The starting design is an 87-residue minibinder modelled against the antirepressor protein ant N-terminal domain-containing protein from Anaerolineae, whose sequence here may be a single domain. All structures below, and all changes in binding, come from computation and not from experiment.

Target: MSDILKVFTLELFENYVESFLLRDGELYLPVRQVAEALGLTFSPQLRRMKRDPVIGPTLRKVNPPPPEGESSWGGRRSAVVVFPLRYLPGWLMGVEVSRLEPELRERVLAYKREIAQLGWIAFQERFLPPEVREWMTTPG

Starting design: MSSAERRRELFRLMFEVFDLAREYLREAAEREEENPEEYERAEEKAIEGYKHVLEALADLFNGPSDEEIEEDEERLEGIRRRIRAAM

Computed backbone of the complex, before any changes:
């Protein structure tokens, strides 16, 4: 039984990356494609993910289906290692930027700042009393 | 409305639809053996929800225009209504 219900393509970091919907209802990203979209090397990133106590247990191997109407005649599909989309922001925050090319480094830093801002908004909604939130969003 | 406030609202809507599509698909899967045609229709709707979530996510990472935010909101609100009506 195939675990993959649907394959999507999205543009991430100016590169196209696949996303796999599995039968558990979660969306997953291929580790290689995400790492390479950032100009990172696959093997070191996979090792770091495996050691991460939150992300490591979520890693799975899946076999992508052949493209519809192509290679249906028995072509093999290599297994790919994937991780849940919900952990992409957390993984990005841990990416070391000091050795990235300058243009890519600036883009990754911009994403980190956006993730931090969104996290702050979610934190306010989850953990701050309503009266504190009103002060922070209302002048005076 | 500020650009940050618009992105925050889109982000919230995106997560709501993501959770809704996941729950809808899970509920339909529980009854798949009894009603495979209903499961197929639920799967199609859930997949549309996931598609619009990914479109919004990509836009948020790429720095969306106001028009892109509005388009994403319309798609997400539309599929949210259809999934809720089917549940």
């Amino acid at each position: 039984m195939s675990d993959i219900l649907k394959v999507f393509t999205l543009e991430l970091f100016e590169n196209y990356v696949e996303s796999f919907l599995l039968r558990d209802g979660e969306l997953y990203l291929p580790v290689r494609q995400v790492a390479e979209a950032l100009g990172l090397t696959f093997s070191p990133q996979l090792r770091r993910m495996k050691r991460d106590p939150v992300i490591g247990p979520t890693l799975r191997k899946v076999n992508p289906p052949p493209p519809e109407g192509e290679s249906s005649w028995g072509g093999r599909r290599s297994a790919v290692v994937v991780f849940p989309l919900r952990y992409l922001p957390g993984w990005l925050m841990g990416v070391e930027v000091s050795r990235l090319e300058p243009e890519l480094r600036e883009r990754v830093l911009a994403y980190k700042r956006e993730i931090a801002q969104l996290g702050w908004i979610a934190f306010q909604e989850r953990f701050l009393p309503p009266e504190v939130r009103e002060w922070m969003t209302t002048p005076g | 409305m500020s650009s940050a406030e618009r992105r925050r609202e889109l982000f919230r809507l995106m997560f709501e639809v993501f959770d809704l599509a996941r729950e809808y698909l899970r509920e339909a899967a529980e009854r798949e053996e009894e009603n495979p045609e209903e499961y197929e229709r639920a799967e199609e709707k859930a997949i549309e929800g996931y598609k619009h979530v990914l479109e919004a996510l990509a836009d948020l990472f790429n720095g969306p225009s106001d028009e892109e935010i509005e388009e994403d909101e319309e798609r997400l609100e539309g599929i949210r209504r259809r999934i809720r009506a089917a549940m």

The binder meets the target with its first two helices. On helix 1, F11 and F18 lie against target L118 and L27, while R7, R12, R22 and E32 form salt bridges with target E114, E125, E26 and R23, respectively. On helix 2, I47, Y50, K51 and L54 gather around target F8 on the strands, and F61 sits among target L12, L88, L92 and Y111. This design is the first running best. Mutations always refer to the binder, and target residues are marked as such.

## Trial 1

F11L, R12L and F61Y change the residues facing target L118, E125 and the pocket around Y111. Predicted binding is far weaker.

L11 still meets target L118, L12 trades its salt bridge for contact with that same leucine, and Y61 adds a hydrogen bond to target Y111. The smaller side chain at 11 or the lost charge pair could be responsible.

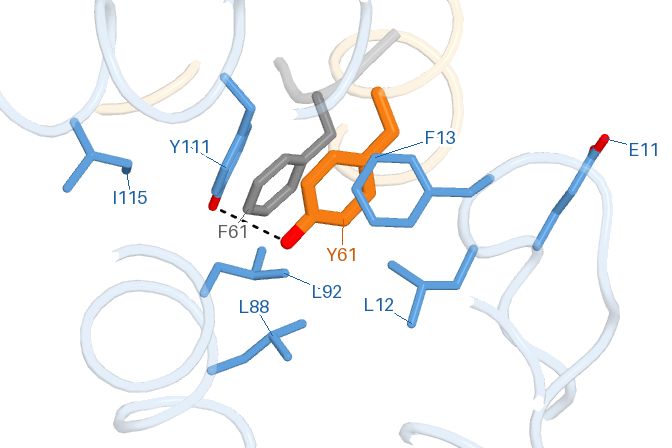
F61Y beside target L12, L88, L92 and Y111, with the old side chain gray, the new one orange and target residues blue. Here and below, any dashes link polar atoms that lie close in one sampled model; the discussion ignores those that don't recur across predictions.

## Trial 2

F18L alters a contact with target L27, E32A the salt bridge to target R23, and I47Y a contact with target K6 and F8. Computed binding goes down.

The binder shifts: L18 now meets target L85 and R86, Y47 meets target F8 and L10, and A32 has no lasting partner. Binder K51 and L54 lose target F8, so the bulky tyrosine may be displacing its neighbors.

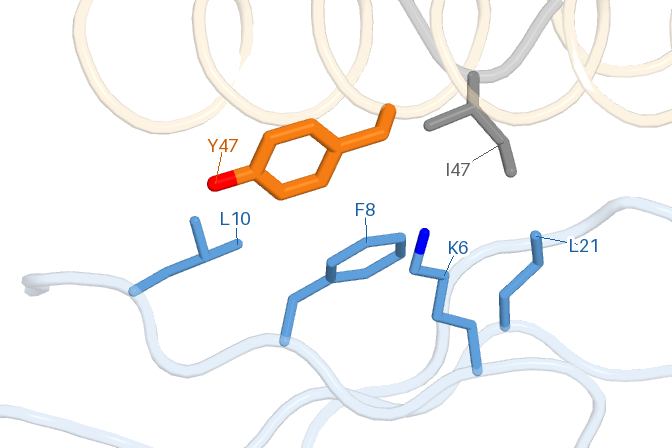
I47Y with target K6, F8, L10 and L21.

## Trial 3

F61Y returns in the pocket at target Y111, with R12E opposite target E125 and I47S beside target K6 and F8. Predicted affinity is about the same.

S47 keeps both contacts, Y61 hydrogen-bonds to target Y111, and E12 puts like charges together. This suggests that the salt bridge at 12 is dispensable and tyrosine tolerable at 61, leaving F11L the main suspect in trial 1.

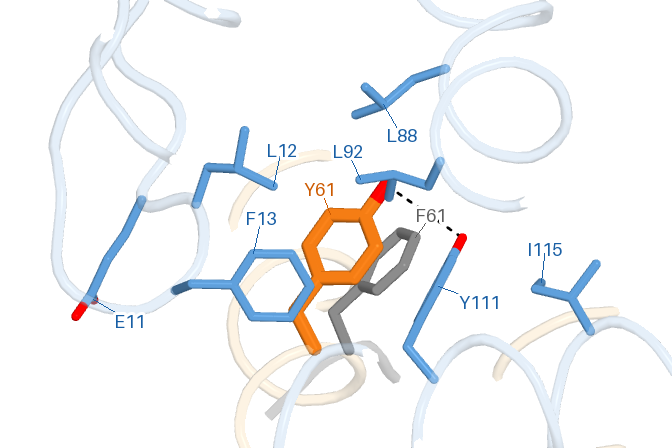
F61Y among target L12, F13, L88, L92 and Y111.

## Trial 4

R7E reverses the charge facing target E114. Y50F removes the hydroxyl from a residue that hydrogen-bonds to the target G25 backbone, and L54F enlarges one touching target F8, S19 and L27. The modelled interface deteriorates sharply.

No reliable placement of the binder emerges. Repulsion, a missing hydrogen bond and crowding are all plausible causes.

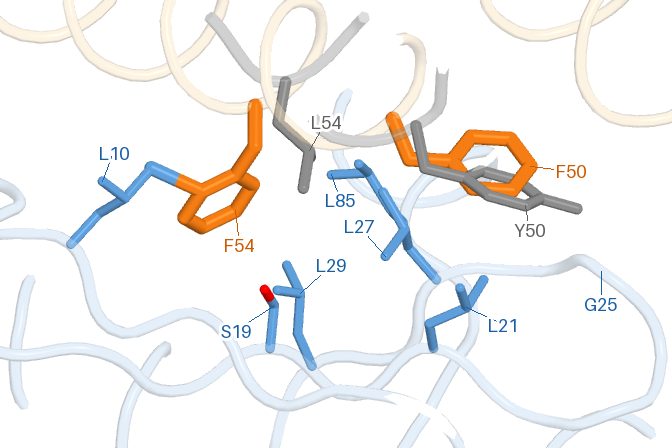
L54F and Y50F with target S19, L21, G25 and L27.

## Trial 5

L25P replaces a leucine that grazes target L5 and G25, I47A shortens the contact with target K6 and F8, and L57Y enlarges the one with target L85. The set is predicted to diminish binding greatly.

The model cannot settle on a binding position. Proline lacks the backbone NH that a helix needs and may disrupt helix 1, though the other mutations could contribute.

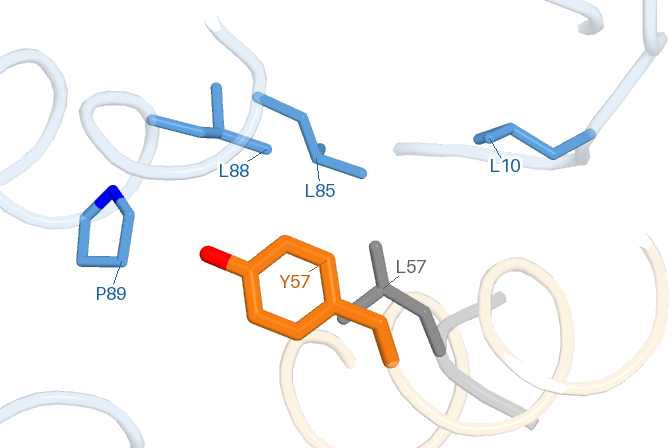
L57Y with target L10, L85, L88 and P89.

## Trial 6

Y39W changes a residue lightly touching target L5 and R23. With it come L54F, over target F8, S19 and L27, and F61I, in the pocket at target Y111. Predicted affinity is much lower.

W39 rests against target R23 and F54 spreads to target T9, L10 and L85, but I61 loses target L88 and L92. Isoleucine is probably too short to fill the pocket, and the wider reach of F54 may reflect crowding.

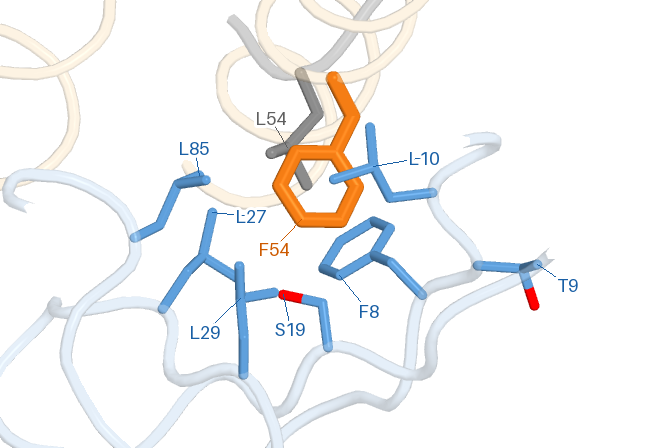
L54F amid target F8, T9, L10, S19, L27 and L85.

## Trial 7

L25S puts a small polar residue near target L5 and G25, and Y50L replaces the ring lying on target F8, L21 and L27. Computed binding goes down steeply.

The binder's placement is again uncertain. Both mutations remove nonpolar surface beside the target strands, and leucine cannot supply the side-chain hydrogen bond to target G25.

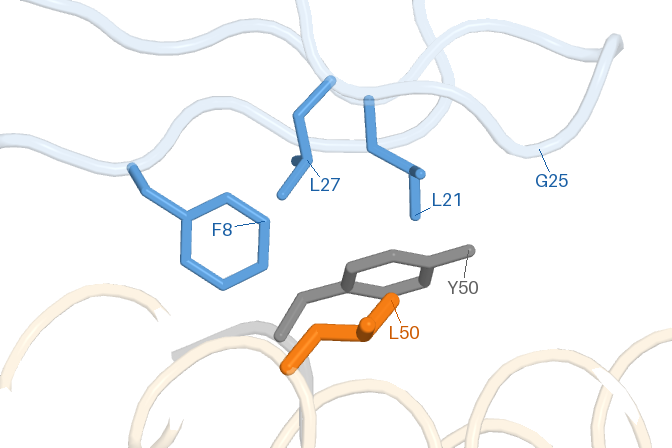
Y50L with target F8, L21, G25 and L27.

## Trial 8

R8I changes a residue that brushes target I121, R22Q the salt bridge to target E26, and Y50H the ring bonded to target G25. Predicted binding is weaker.

The contacts do not explain this. I8 meets target Q117, L118 and I121, Q22 hydrogen-bonds to target E26 and R86, and H50 retains the tyrosine's partners. Histidine may be too small or polar a substitute, or the charge at 22 may matter.

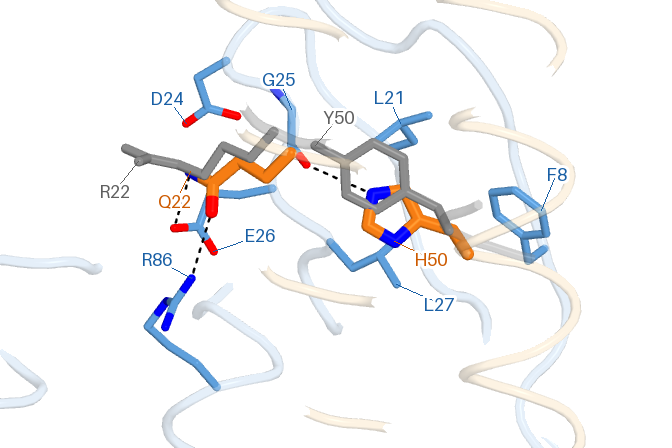
R22Q and Y50H with target F8, L21, G25, E26, L27 and R86.

## Trial 9

R8A trims the arginine at the edge of target I121, and L54H replaces the leucine on target F8, S19 and L27. The modelled interface improves, and both mutations enter the running best.

A8 nestles against target L118 and I121, and binder A4 and R7 gain contact with target Q117 and E114. A small residue may let helix 1 sit closer. H54 adds target L10 and a hydrogen bond to target S19, so either mutation could be helping.

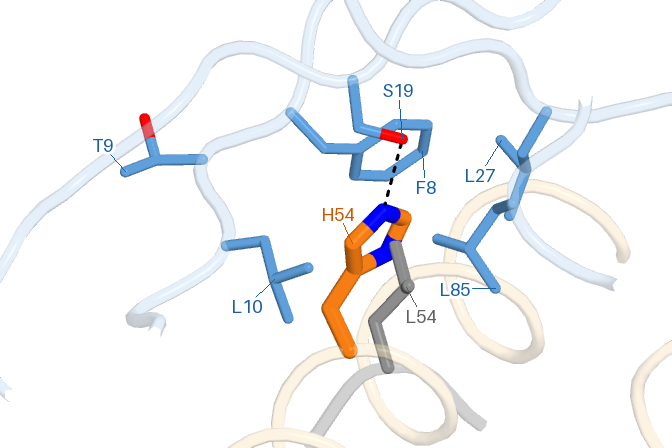
L54H with target F8, L10, S19 and L27.

## Trial 10

L57I reshapes the residue on target L10 and L85, and A58M lengthens the one beside target E11. Computed binding is essentially unchanged, so neither is kept.

I57 meets target L85, L88 and P89, and M58 reaches target L12 and F13. Meanwhile helix 1 loses contacts with target L27, Q117 and L118, which may offset the gains.

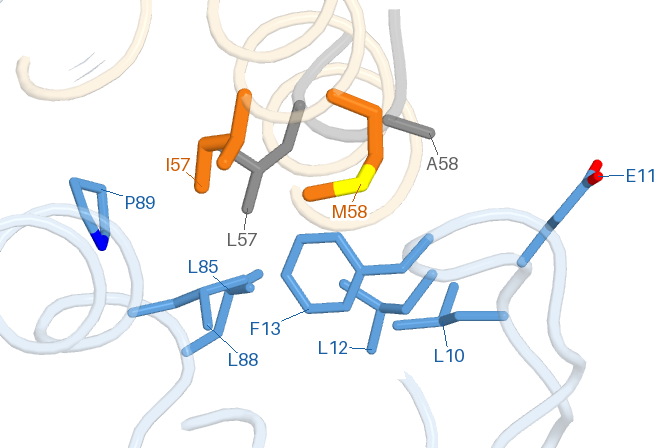
L57I and A58M with target L10, L12, F13, L85, L88 and P89.

## Trial 11

I47V shortens the side chain on target K6 and F8. G63Q, in a loop, and R81D, in helix 3, alter residues with no lasting target contact. Predicted affinity is lower.

V47 keeps its partners and Q63 only skims target A110 and E114, while binder A8 loses target L118. The cause is unclear, and effects on the binder's own fold are possible.

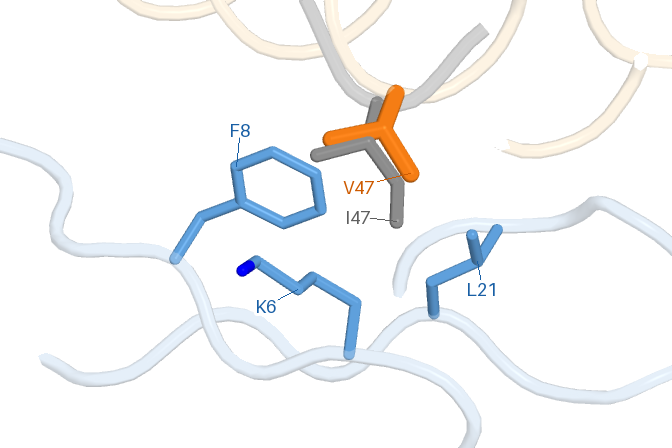
I47V with target K6, F8 and L21.

## Trial 12

I47V, at target K6 and F8, now comes with L57I, at target L10 and L85, and R82E, away from the interface. The modelled interface deteriorates.

V47 loses target K6, I57 keeps its partners, and binder A8 and F11 lose target L118 and I115. I47V is common to this trial and the previous one, but serine was tolerated in trial 3, so size alone is no explanation.

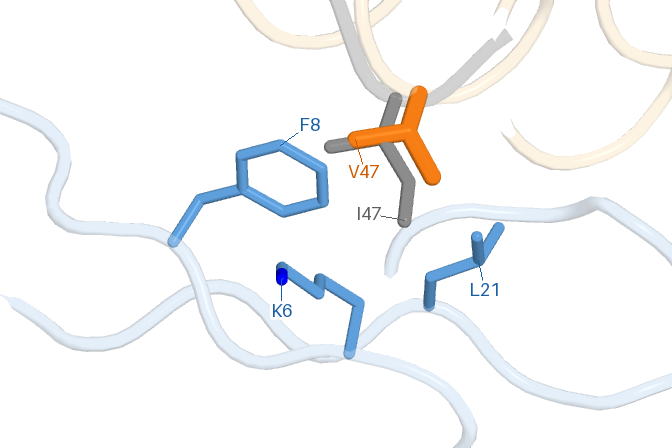
I47V beside target K6, F8 and L21.

## Trial 13

E9R reverses a negative charge close to target E125, and Y50L replaces the tyrosine on target F8, L21, G25 and L27. The pair is predicted to diminish binding.

R9 finds no stable partner. L50 keeps target F8 and L21 but loses target L27 and the hydrogen bond to target G25. Since E9R removes a repulsion, the missing tyrosine is the likelier cause.

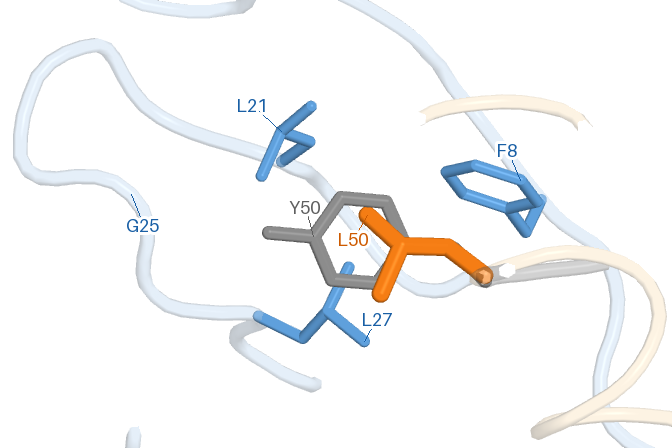
Y50L beside target F8, L21, G25 and L27.

## Trial 14

A4L enlarges a contact with target Q117, R12A removes the salt bridge to target E125, and F18M replaces the ring on target L27 and R86. Predicted binding holds about level, and the running best stands.

L4 extends to target L118 and I121, M18 keeps only target R86, and A12 leaves the interface. Unless gains and losses cancel, neither the ring at 18 nor the charge at 12 is essential.

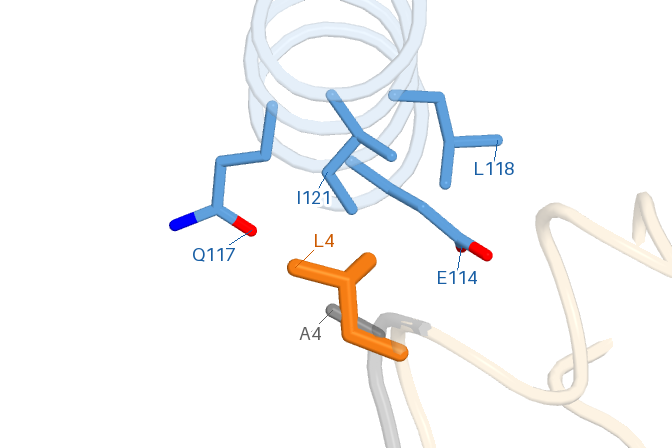
A4L with target Q117, L118 and I121.

## Trial 15

R12Q and K51Q neutralize the partner of target E125 and a lysine now only just reaching target F8. Predicted affinity hardly moves, and neither is carried forward.

Q12 hydrogen-bonds to target E125, and Q51 lies against target F8. Glutamine offers both a polar tip and a short nonpolar stem, which seems sufficient at these positions.

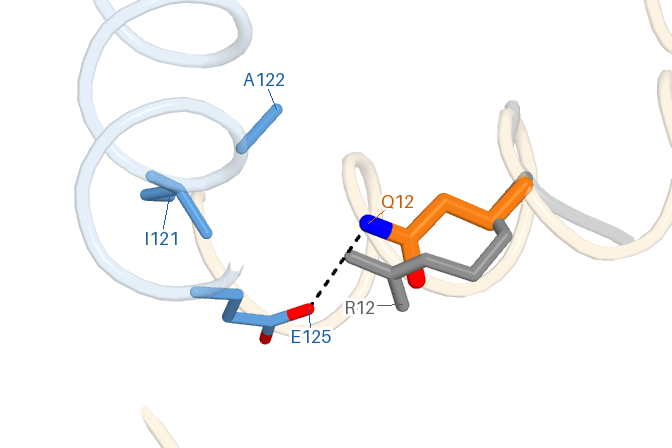
R12Q with target I121, A122 and E125.

## Trial 16

F11L shrinks the ring now touching target P89, I115 and L118, and F61K replaces the one among target L12, F13, L88, L92 and Y111. Predicted binding is much weaker.

The model offers no dependable arrangement of the complex. Burying a lysine charge in a nonpolar pocket is likely costly, and F11L has again accompanied a large drop.

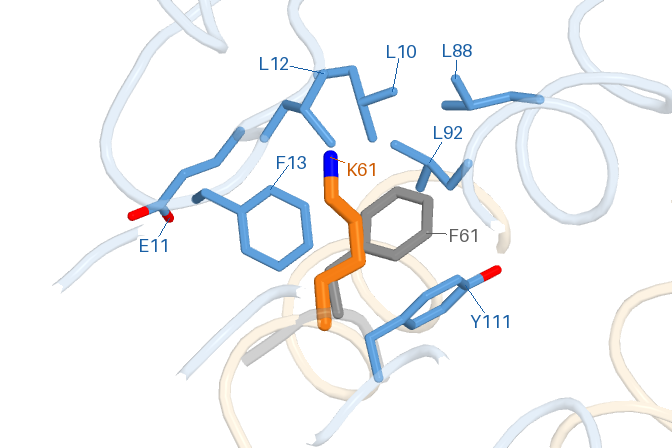
F61K, overlaid on the earlier design's pose, with target L12, F13, L88, L92 and Y111.

## Trial 17

F18M changes the residue on target L27 and R86, H54L restores leucine where histidine bonds to target S19, and A58M extends the residue beside target E11. The combination is predicted to boost binding and becomes the running best.

M18 meets target L85 and R86, L54 touches target L10, and M58 reaches target L12 and F13. Binder L25 settles against target L5, L21 and G25, while the salt bridge from R12 disappears. Both methionines appeared earlier in neutral trials, so the gain may depend on the combination, perhaps because flexible nonpolar chains let both helices adjust.

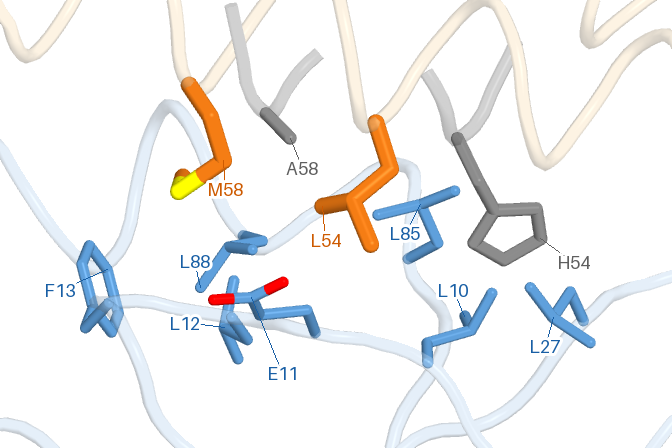
H54L and A58M with target L10, L12, F13, L27 and L85.

## Trial 18

L25R places a charge against target L5, L21 and G25. E32D shortens the partner of target R23, and I47A trims the residue on target K6, F8 and L21. Computed binding goes down by a wide margin.

The binder changes position, R25 makes only glancing contact, D32 loses the salt bridge, and A47 retains only target K6. All three weaken contact with one end of the target, which probably loosens the binder's seating.

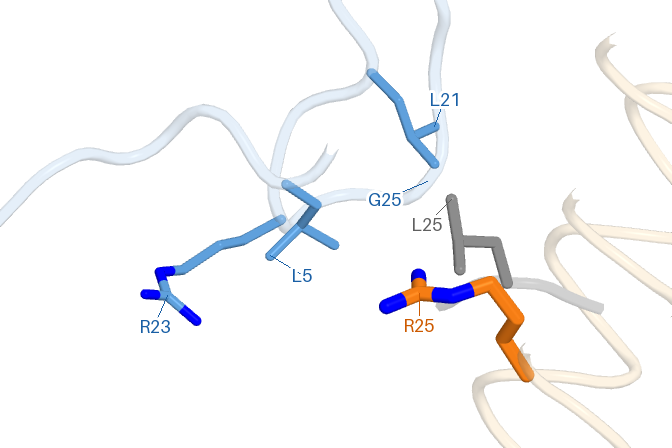
L25R with target L5, L21, R23 and G25.

## Trial 19

F15D changes the residue on target P89, E32W the partner of target R23, and Y39F a contact with target L5. Predicted affinity is lower.

F39 keeps its contact and D15 forms a salt bridge with target R86, but W32 has no lasting partner, and binder F11 and A8 lose target P89 and L118. The new charge pair apparently cannot repay the lost packing and the broken bridge to target R23.

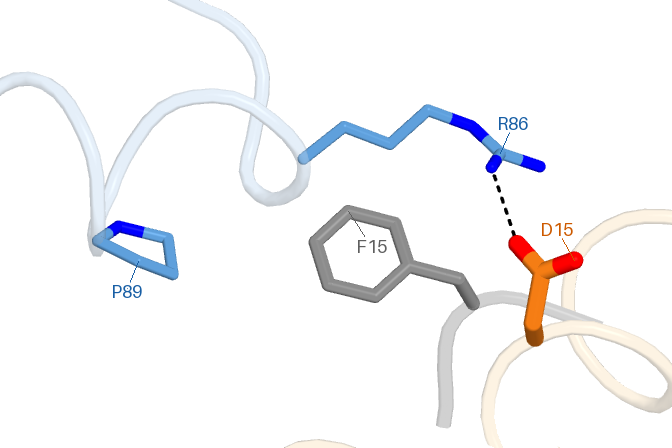
F15D with target R86 and P89.

## The final design

The overall best comes from trial 17. It differs from the start by R8A, F18M and A58M, its predicted binding is far stronger, and its interface is modelled with confidence.

Final design: MSSAERRAELFRLMFEVMDLAREYLREAAEREEENPEEYERAEEKAIEGYKHVLEALMDLFNGPSDEEIEEDEERLEGIRRRIRAAM

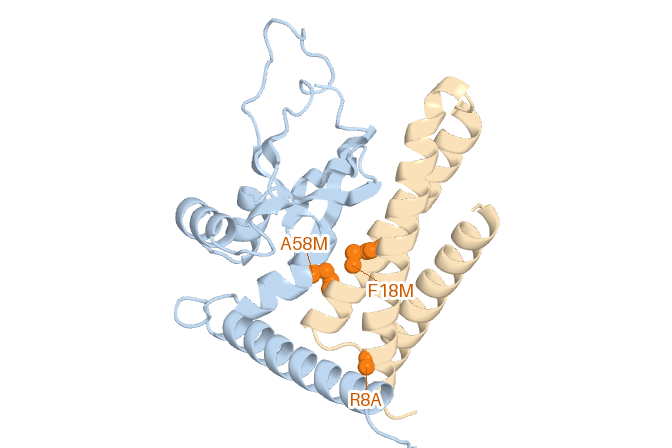
The final complex, with the target pale blue, the binder pale orange and the side chains that differ from the start as orange spheres.

## What this target wants

The predictions favor a largely nonpolar interface built on three aromatic binder residues: F11 against target P89, I115 and L118; Y50 across target L21 and L27, hydrogen-bonded to the G25 backbone; and F61 in the pocket by target F13, L92 and Y111, where tyrosine can also be tolerated. Because mutations always came in groups, each assignment is an inference.

Around these, the favored design has a small alanine at 8 and flexible methionines at 18 and 58. It keeps F15 on target P89, L25 and I47 against the target strands, and leucine at 54 and 57, with histidine also workable at 54. Its salt bridges to target E114, E26 and R23 come from R7, R22 and E32, whereas the one from R12 appears optional.

The predictions argue against leucine at 11, any tested replacement of Y50 or E32, isoleucine or lysine at 61, phenylalanine at 54, and proline or polar residues at 25. An added hydrogen bond or salt bridge is not enough to raise predicted affinity when packing is lost elsewhere.